The binder covers a patch formed by an acidic helix, a neighbouring strand and the loops around them. That surface belongs to a PB1 domain-containing protein from noctuid moths, and the binder is an antibody Fv. Every structure and outcome here is a computed prediction, and none comes from an assay.

Target: MPTQLVNQDNHQNDVRVKTVYNGDVMITYINHNINFEEFTQEMVAICRFMPDQVFTMKWVDEEGDPCTISTQLELDEALRLYEINRDSELTVHGVGTAAPQDGAANFHPN

Starting design: VH: QVQLVQSGAEVKKPGSSVKVSCKASGYTFGVYPINWVRQAPGQGLEWMGRVFIENGITDYAEKFKKRVTITADKSTSTAYMELSSLRSEDTAVYYCARLGLFSGGGSYWGQGTLVTVSS VL: EIVLTQSPDFQSVTPKEKVTITCSANSAVLVMYWYQQKPDQSPKLWVHGTSKLASGVPSRFSGSGSGTDFTLTINSLEAEDAATYYCHHLNGVSSTFGGGTKVEIK

Structure prediction before any mutation:
Amino acid sequence: MPTQLVNQDNHQNDVRVKTVYNGDVMITYINHNINFEEFTQEMVAICRFMPDQVFTMKWVDEEGDPCTISTQLELDEALRLYEINRDSELTVHGVGTAAPQDGAANFHPN
Amino acid sequence: QVQLVQSGAEVKKPGSSVKVSCKASGYTFGVYPINWVRQAPGQGLEWMGRVFIENGITDYAEKFKKRVTITADKSTSTAYMELSSLRSEDTAVYYCARLGLFSGGGSYWGQGTLVTVSS
Amino acid sequence: EIVLTQSPDFQSVTPKEKVTITCSANSAVLVMYWYQQKPDQSPKLWVHGTSKLASGVPSRFSGSGSGTDFTLTINSLEAEDAATYYCHHLNGVSSTFGGGTKVEIK
């Protein structure tokens, strides 16, 4: 049973984001008007991705389906549904891959 | 209201160390990293480093990496910056701040701490 | 390491005229932040997410840019806009500021 949590530490108009990455759970707050580039850069900082690390971001909708956040439109949809459903938090999963390796030693399957 | 309140001004001799405190209130201290930024008289802003509160991980600017230590105490909601082997060039105002991370469009800087290094 | 180069270092501008401040990064960045600082004050976040005005910032300010080149614009300078402006970028390992642009009323 989801509980509507009112965050009392001066973030009443912000979106509560629960970021799950590499076994860690991190709680932060974002402005509803955040653009995709800012959202991406802030996730890089929180998850501490290396400068050239490839990663994806996904959120889980009401039906349990993972949805990629890879464009402004996808972020806008995630935030719109968060608002309409009166969710207490937006859960985001970061999925990082290994940084590209030097070509001479490149045997990774893709 | 979010506040970052810093310790008072200090006068130091070359070769000594200084430790500046930054007490946070009005938000959940562990959620955002605390950054330290300095500004020498008449000069620009210079990022020194940051600490991620929950796990204690730090990033330091290369210029300061050998002389700066940034820590945090969650029980007192206080971050610290210690700069060792002080020189006259370290005379500056030192700020703690929440920079560019999920700020909700707000601006959260301490009032600044003047550290004067003179013989 | 990202290096941010601001231009110009200094502008003296007649009231109501347009001010343009540029910030160039030595490699592409996703987003730029801008801070305003007046003498003897802490800096204030002015623009975030490249183009979003911080709370309380007048609509005469705008931010734009992508890749390596970013701009802060004041479309009609007011007396209270005299200040130093800094661009700022951060990533998963570091943060950096531009050298600043001082804007004065002529």
């Amino acid at each position: 049973m989801p509980t509507q949590l009112v965050n009392q530490d001066n973030h009443q108009n912000d979106v509560r984001v629960k970021t799950v990455y590499n076994g860690d759970v991190m709680i932060t707050y974002i402005n509803h008007n955040i653009n995709f580039e800012e959202f991406t850069q802030e996730m890089v900082a929180i998850c501490r991705f290396m400068p050239d690390q490839v990663f994806t971001m996904k959120w889980v909708d009401e039906e349990g389906d993972p949805c990629t956040i890879s464009t402004q439109l996808e972020l806008d949809e995630a935030l719109r549904l968060y608002e309409i459903n009166r969710d207490s938090e937006l859960t985001v999963h970061g999925v990082g891959t290994a940084a590209p390796q030097d070509g001479a030693a490149n045997f990774h399957p893709n | 209201q979010v506040q970052l309140v810093q310790s008072g001004a200090e006068v130091k001799k070359p070769g000594s160390s200084v430790k500046v405190s930054c007490k946070a209130s009005g938000y959940t201290f562990g959620v955002y990293p605390i950054n330290w930024v300095r500004q020498a008289p008449g000069q620009g802003l210079e990022w020194m480093g940051r600490v991620f509160i929950e796990n204690g991980i730090t990033d330091y600017a290369e210029k300061f990496k050998k002389r700066v230590t940034i820590t945090a105490d969650k029980s007192t909601s206080t971050a610290y910056m210690e700069l060792s082997s002080l020189r006259s060039e370290d005379t500056a105002v030192y700020y703690c701040a929440r920079l560019g991370l999920f700020s909700g469009g707000g601006s959260y800087w301490g009032q600044g701490t003047l550290v004067t290094v003179s013989s | 390491e990202i290096v941010l180069t601001q231009s110009p270092d200094f502008q003296s501008v007649t009231p109501k005229e347009k001010v343009t401040i540029t910030c160039s990064a030595n490699s592409a960045v996703l987003v730029m932040y801008w801070y305003q600082q007046k003498p003897d004050q802490s800096p204030k976040l002015w623009v975030h997410g490249t183009s979003k005005l911080a709370s309380g910032v007048p609509s005469r300010f705008s931010g734009s840019g992508s890749g390596t080149d970013f701009t802060l614009t004041i479309n009609s300078l007011e007396a209270e806009d005299a200040a130093t402006y800094y661009c700022h970028h951060l990533n998963g390992v570091s943060s950096t500021f531009g050298g600043g642009t001082k804007v004065e009323i002529k």

The prefixes H: and L: mark the antibody's heavy and light chains, each numbered sequentially. Unprefixed residues belong to the target.

## Two glycines and a tyrosine

H:Tyr32 rests on His11 and Tyr29, H:Gly104 grazes Asp14 and Asn31, and L:Gly92 grazes the stretch from Val44 to Phe49. What does H:Y32N + H:G104S + L:G92A do?

It is predicted to strengthen binding, and becomes the working design. The pose shifts and H:Asn32 makes no steady contact, but H:Ser104 meets Asp14, while L:Ala92 packs against Val44 and Arg48 and forms a backbone hydrogen bond to the latter. Small side chains may be filling gaps left by glycine.

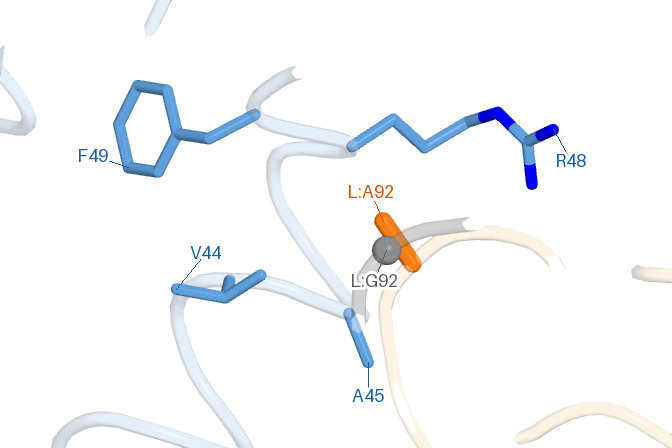
L:G92A beside Val44, Ala45, Arg48 and Phe49, with the old side chain gray, the new one orange and target residues blue. Here and below, any dashes link polar atoms that lie close in one sampled model; a bond that most other predictions lack is treated as absent in the text.

## Aromatics to leucine

H:Phe52 brushes Ala45 and Arg48, and H:Tyr108 has no steady partner. How does H:F52L + H:Y108L fare?

Predicted binding is essentially unchanged, so the working design stays. Neither leucine holds a contact, suggesting that these rings contribute little here.

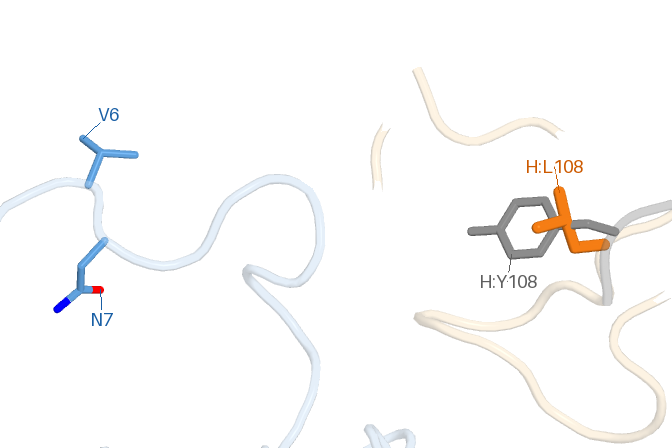
H:Y108L with Val6 and Asn7.

## Resizing aliphatic side chains

H:Ile57 lies against Arg48, H:Leu101 touches Glu38 and Glu42, and L:Ala92 sits on Val44 and Arg48. What follows from H:I57G + H:L101V + L:A92L?

The result is a large predicted loss, with no reliable pose to inspect. Trimming two contacting side chains while enlarging a third could spoil the fit in several ways.

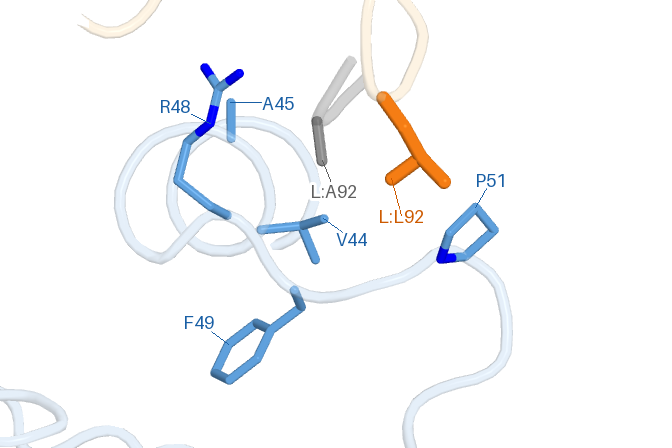
L:A92L near Val44, Ala45, Arg48, Phe49 and Pro51.

## Tyrosines in CDR-H3

Next to H:Leu101 on the two glutamates, H:Phe102 contacts Glu42 and Ile46. L:Gly49 hydrogen-bonds to Asn35 through its backbone. How does the helix receive H:L101Y + H:F102Y + L:G49A?

This design is expected to be a weaker binder. In a shifted pose, H:Tyr101 reaches Glu42 and Ala45, H:Tyr102 only skims Glu38, and L:Ala49 meets Glu38 without the Asn35 bond. The added bulk may displace the loops.

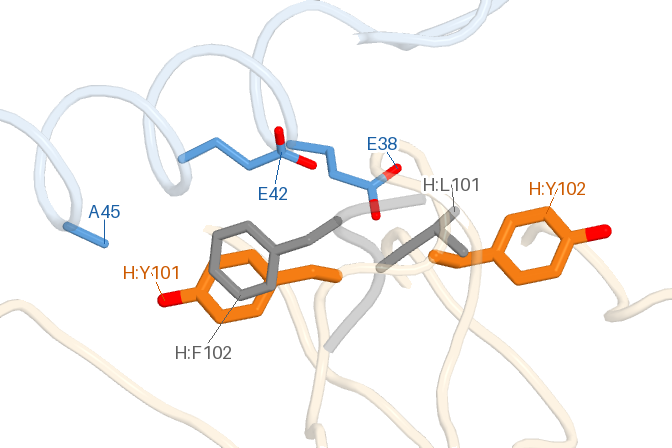
H:L101Y and H:F102Y by Glu38, Glu42 and Ala45, with the old binder laid onto the new pose.

## Along CDR-H1

H:Phe29 leans on Tyr29, H:Val31 lightly touches Met26 through Thr28, and H:Pro33 has no steady contact. What about H:F29S + H:V31I + H:P33L?

Predicted binding is improved, and this becomes the working design. None of the new residues holds the target, but the pose moves: H:Tyr27 meets His11, H:Leu101 meets Asn31, and H:Arg98 forms a salt bridge with Glu42. Although some other contacts lapse, the benefit probably comes from reseating the loops.

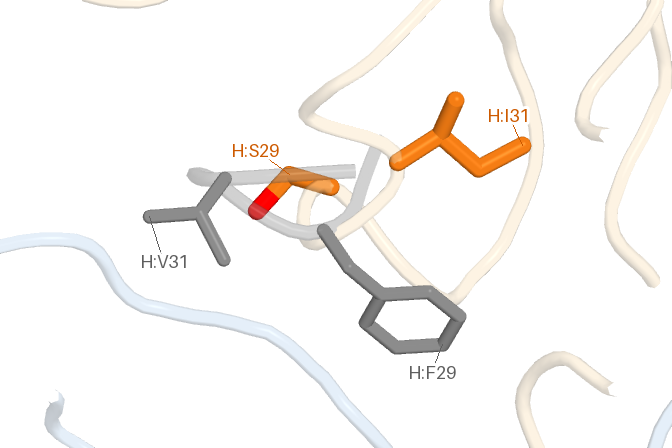
H:F29S and H:V31I, with the old binder laid onto the new pose and no target residue close enough to draw.

## A lysine and a ring

H:Gly105 grazes Asn31, and L:Leu30 lies on Thr40 and Gln41. Where does H:G105K + L:L30Y lead?

It is predicted to weaken binding. L:Tyr30 keeps the same partners, and H:Lys105 merely brushes Asn10 and His11. The three contacts just gained disappear as the pose shifts, perhaps to accommodate the larger residues.

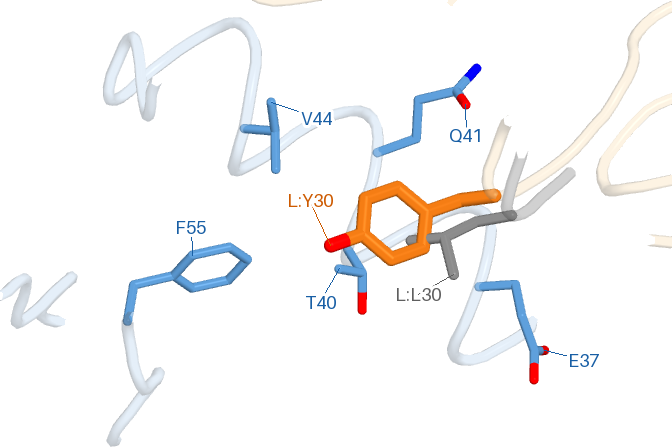
L:L30Y among Glu37, Thr40, Gln41, Val44 and Phe55.

## Facing Glu37 and Gln41

L:Val31 sits against Glu37 and Gln41, whereas H:Thr28 and L:Ala54 have no steady partners. What happens with H:T28N + L:V31Y + L:A54G?

Predicted binding is sharply reduced, and no dependable pose emerges. A tyrosine crowding the helix is a plausible cause, though the other substitutions may also affect loop shape.

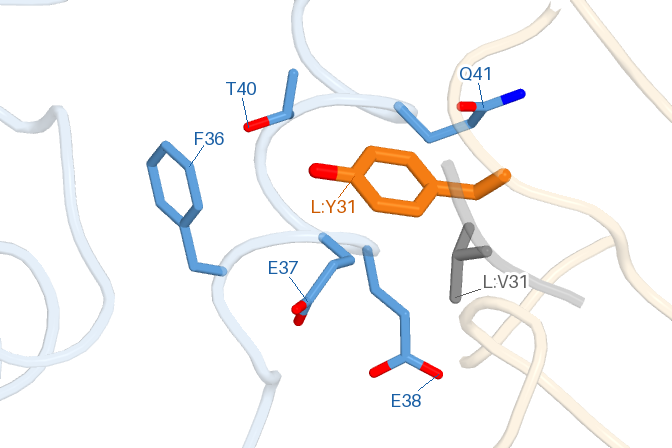
L:V31Y near Phe36, Glu37, Glu38, Thr40 and Gln41.

## Charge near Arg48

H:Asp59 forms a salt bridge with Arg48, while H:Gly56 and H:Tyr108 make no lasting contact. What is the effect of H:G56N + H:D59R + H:Y108H?

It is expected to reduce affinity. H:Arg59 puts positive charge beside Arg48, likely turning attraction into repulsion, and the shifted pose also loses the bridge to Glu42. The other two positions remain out of contact.

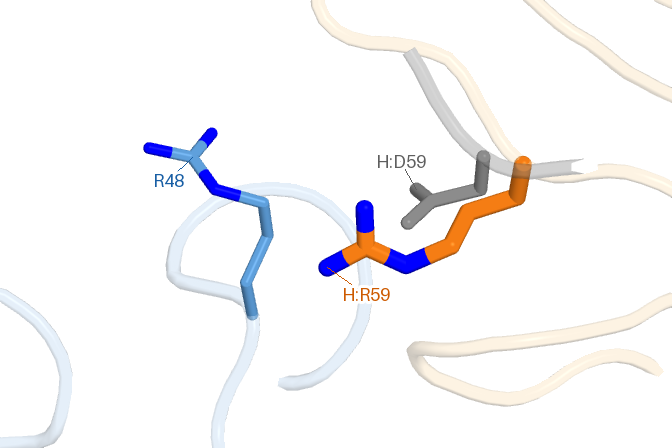
H:D59R beside Arg48.

## A tyrosine out, a tyrosine in

H:Tyr27 rests on His11, L:Leu30 rests on Thr40 and Gln41, and H:Gly106 has no steady partner. How does H:Y27S + H:G106Y + L:L30M compare?

It is expected to be a much weaker binder. With no trustworthy pose, the cause is uncertain, but losing the ring at His11 or constraining CDR-H3 could contribute.

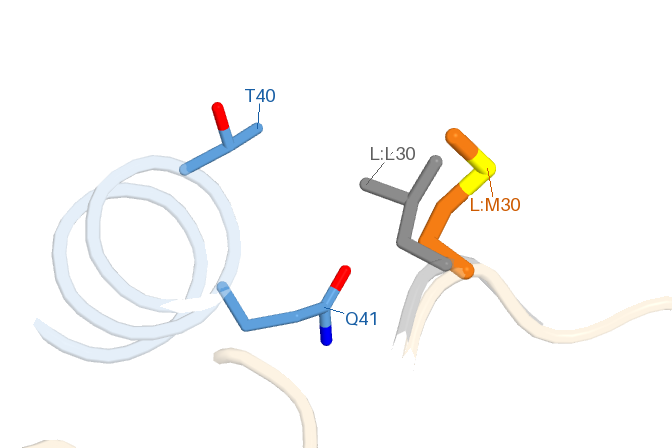
L:L30M by Thr40 and Gln41, with the variant laid onto the earlier design's pose.

## Glycines in two loops

H:Gly30 skims Ile27 through Tyr29, and the backbone of L:Gly49 hydrogen-bonds to Asn35 and Glu38. What comes of H:G30P + L:G49S?

A predicted loss follows. H:Pro30 reaches Tyr29, and L:Ser49 bonds to Asn35 and presses on Glu38, but H:Tyr27 leaves His11 and L:His48 loses its packing on Glu38. The serine may be a poor replacement for a close backbone approach.

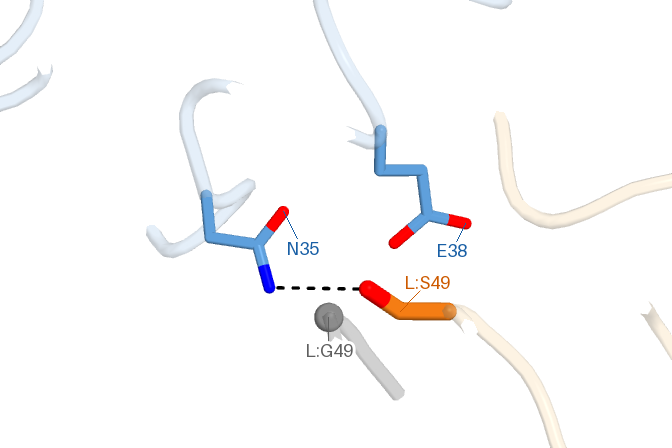
L:G49S with Asn35 and Glu38.

## Arginines in CDR-H3

H:Ser104 hydrogen-bonds to Asp14, while H:Gly106 and H:Ser107 hold no contact. How does this acidic target respond to H:S104R + H:G106V + H:S107R?

Predicted binding is reduced. H:Arg104 does form a salt bridge with Asp14, but its two altered neighbours find no partner, and the pose shifts away from the His11 contact and the Glu42 bridge. One new charge pair apparently cannot offset the rearrangement.

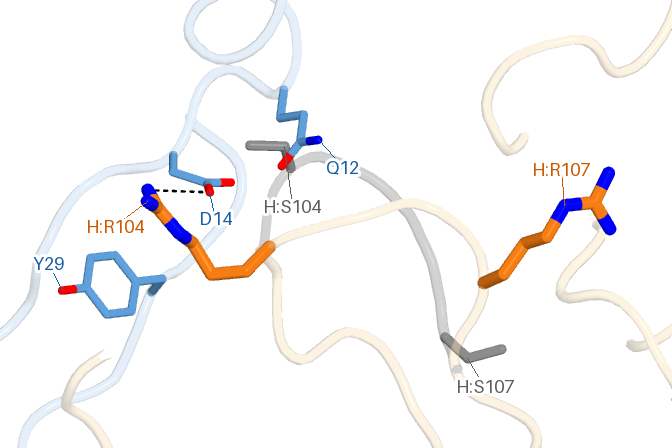
H:S104R and H:S107R with Gln12, Asp14 and Tyr29, with the old binder laid onto the new pose.

## Backbone flexibility

H:Ser103 hydrogen-bonds to Asp14, Tyr29 and Asn31, and H:Gly105 grazes Asn31. What does H:S103G + H:G105P bring?

Predicted binding holds about level, and the working design stays. H:Gly103 loses those bonds, H:Pro105 just brushes Asp9 and Asp14, and the Glu42 bridge goes. New contacts may compensate, as H:Ile31 engages Met26 and Ile27 and H:Phe102 meets Glu42.

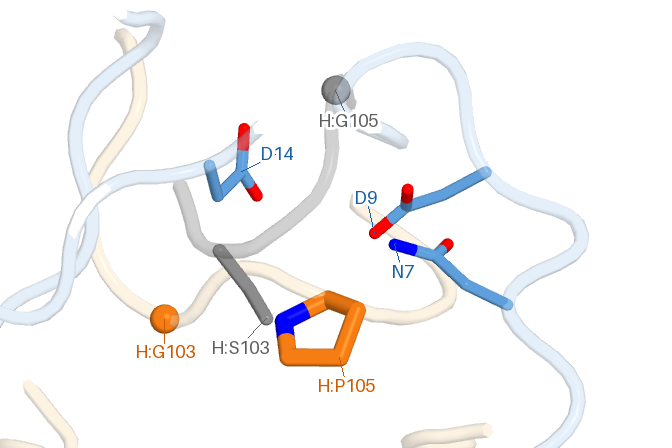
H:S103G and H:G105P with Asn7, Asp9 and Asp14, with the old binder laid onto the new pose.

## Strand and helix together

H:Gly30 lies lightly along the strand, and L:Leu90 holds Gln41 by packing and a backbone hydrogen bond. What do we get from H:G30N + L:L90F?

We get a predicted gain and a new working design. H:Asn30 settles on Tyr29, while L:Phe90 keeps its hold on Gln41 and extends over Glu42 and Ala45. Both seem to add contact without disturbing the pose, so the credit cannot be divided.

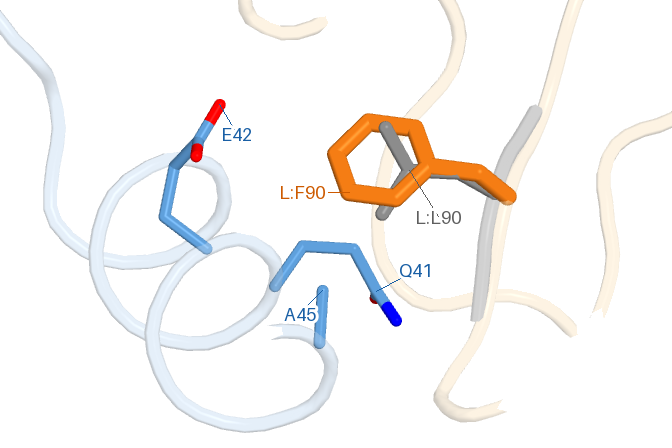
L:L90F against Gln41, Glu42 and Ala45.

## Three contact positions

H:Phe102 now lies on Tyr29, L:Leu30 touches Glu37 and Thr40, and L:Gly49 bonds to Asn35. How does H:F102G + L:L30I + L:G49Q perform?

It is predicted to weaken binding greatly. The pose moves, leaving H:Gly102 with a backbone bond to Glu38 and L:Ile30 scarcely reaching Gln41. L:Gln49 contacts Asn35 and Glu38, but these polar contacts probably cannot replace the lost packing.

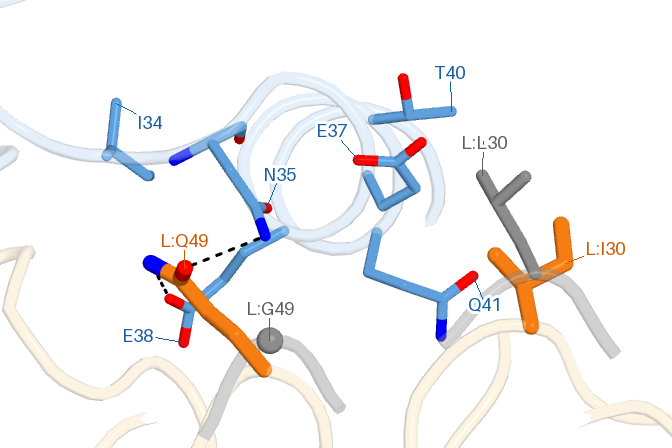
L:G49Q and L:L30I with Ile34, Asn35, Glu37, Glu38, Thr40 and Gln41.

## Polar residues at the rim

H:Ile57 grazes Arg48, L:Lys52 holds Asn33 and Asn35, and L:Asn91 skims the helix. What changes with H:I57D + L:K52N + L:N91D?

Predicted binding is about the same, so these are not kept. H:Asp57 gains a salt bridge with Arg48, L:Asn52 loses the bond to Asn33, and L:Asp91 remains marginal. The effects may cancel.

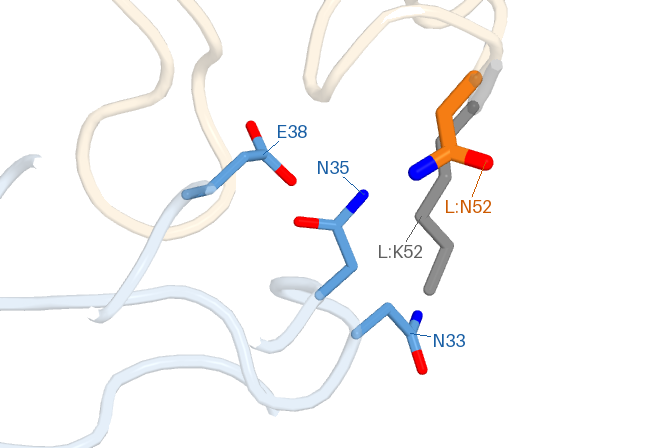
L:K52N near Asn33, Asn35 and Glu38.

## Both ends of the helix

L:Gly49 bonds to Asn35 at one end, and L:Ala92 touches Arg48 at the other. What is the outcome of L:G49Y + L:A92P?

It is expected to reduce affinity severely. L:Tyr49 spreads over Glu37, Glu38 and Gln41, and L:Pro92 contacts Arg48 and Phe49. Yet the Asn35 bond, the Glu42 bridge and H:Leu101's hold on Asn31 and Ile34 all vanish, suggesting that the ring wedges the binder into another pose.

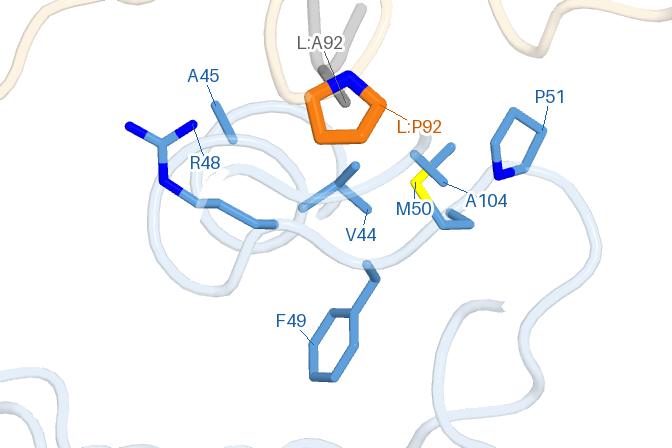
L:A92P with Val44, Ala45, Arg48, Phe49, Met50, Pro51 and Ala104.

## What this surface asks for

The best design carries H:F29S + H:G30N + H:V31I + H:Y32N + H:P33L + H:G104S + L:L90F + L:G92A, and is expected to be a far stronger binder than the starting design.

Final design: VH: QVQLVQSGAEVKKPGSSVKVSCKASGYTSNINLINWVRQAPGQGLEWMGRVFIENGITDYAEKFKKRVTITADKSTSTAYMELSSLRSEDTAVYYCARLGLFSSGGSYWGQGTLVTVSS VL: EIVLTQSPDFQSVTPKEKVTITCSANSAVLVMYWYQQKPDQSPKLWVHGTSKLASGVPSRFSGSGSGTDFTLTINSLEAEDAATYYCHHFNAVSSTFGGGTKVEIK

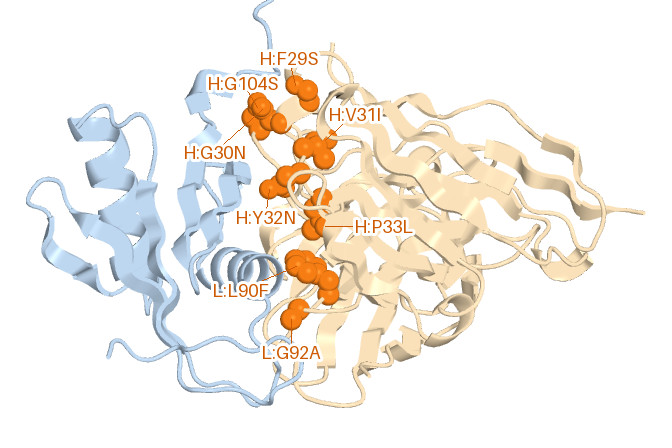
The final complex, with the target pale blue, the binder pale orange and side chains that differ from the start as orange spheres.

Because substitutions always come in groups, each preference is an inference. Along the helix, the predictions favor an aromatic at L:90 over Gln41, Glu42 and Ala45, with aliphatic L:Leu30 and L:Val31 near Glu37. On the strand side, they favor H:Phe102 and H:Asn30 on Tyr29, H:Leu101 on Asn31 and Ile34, H:Tyr27 on His11, and a small polar H:Ser104 by Asp14. Opposite charges suit the modelled interface, with H:Asp59 facing Arg48 and H:Arg98 facing Glu42, though an extra salt bridge brings no predicted gain in the designs that add one at Asp14 or Arg48.

The predictions also favor alanine at L:92 and glycine at L:49, where every replacement comes with a predicted loss. They argue against bulk at those two positions, tyrosine at L:30 or L:31, added positive charge facing Arg48, and large residues at H:104 through H:107.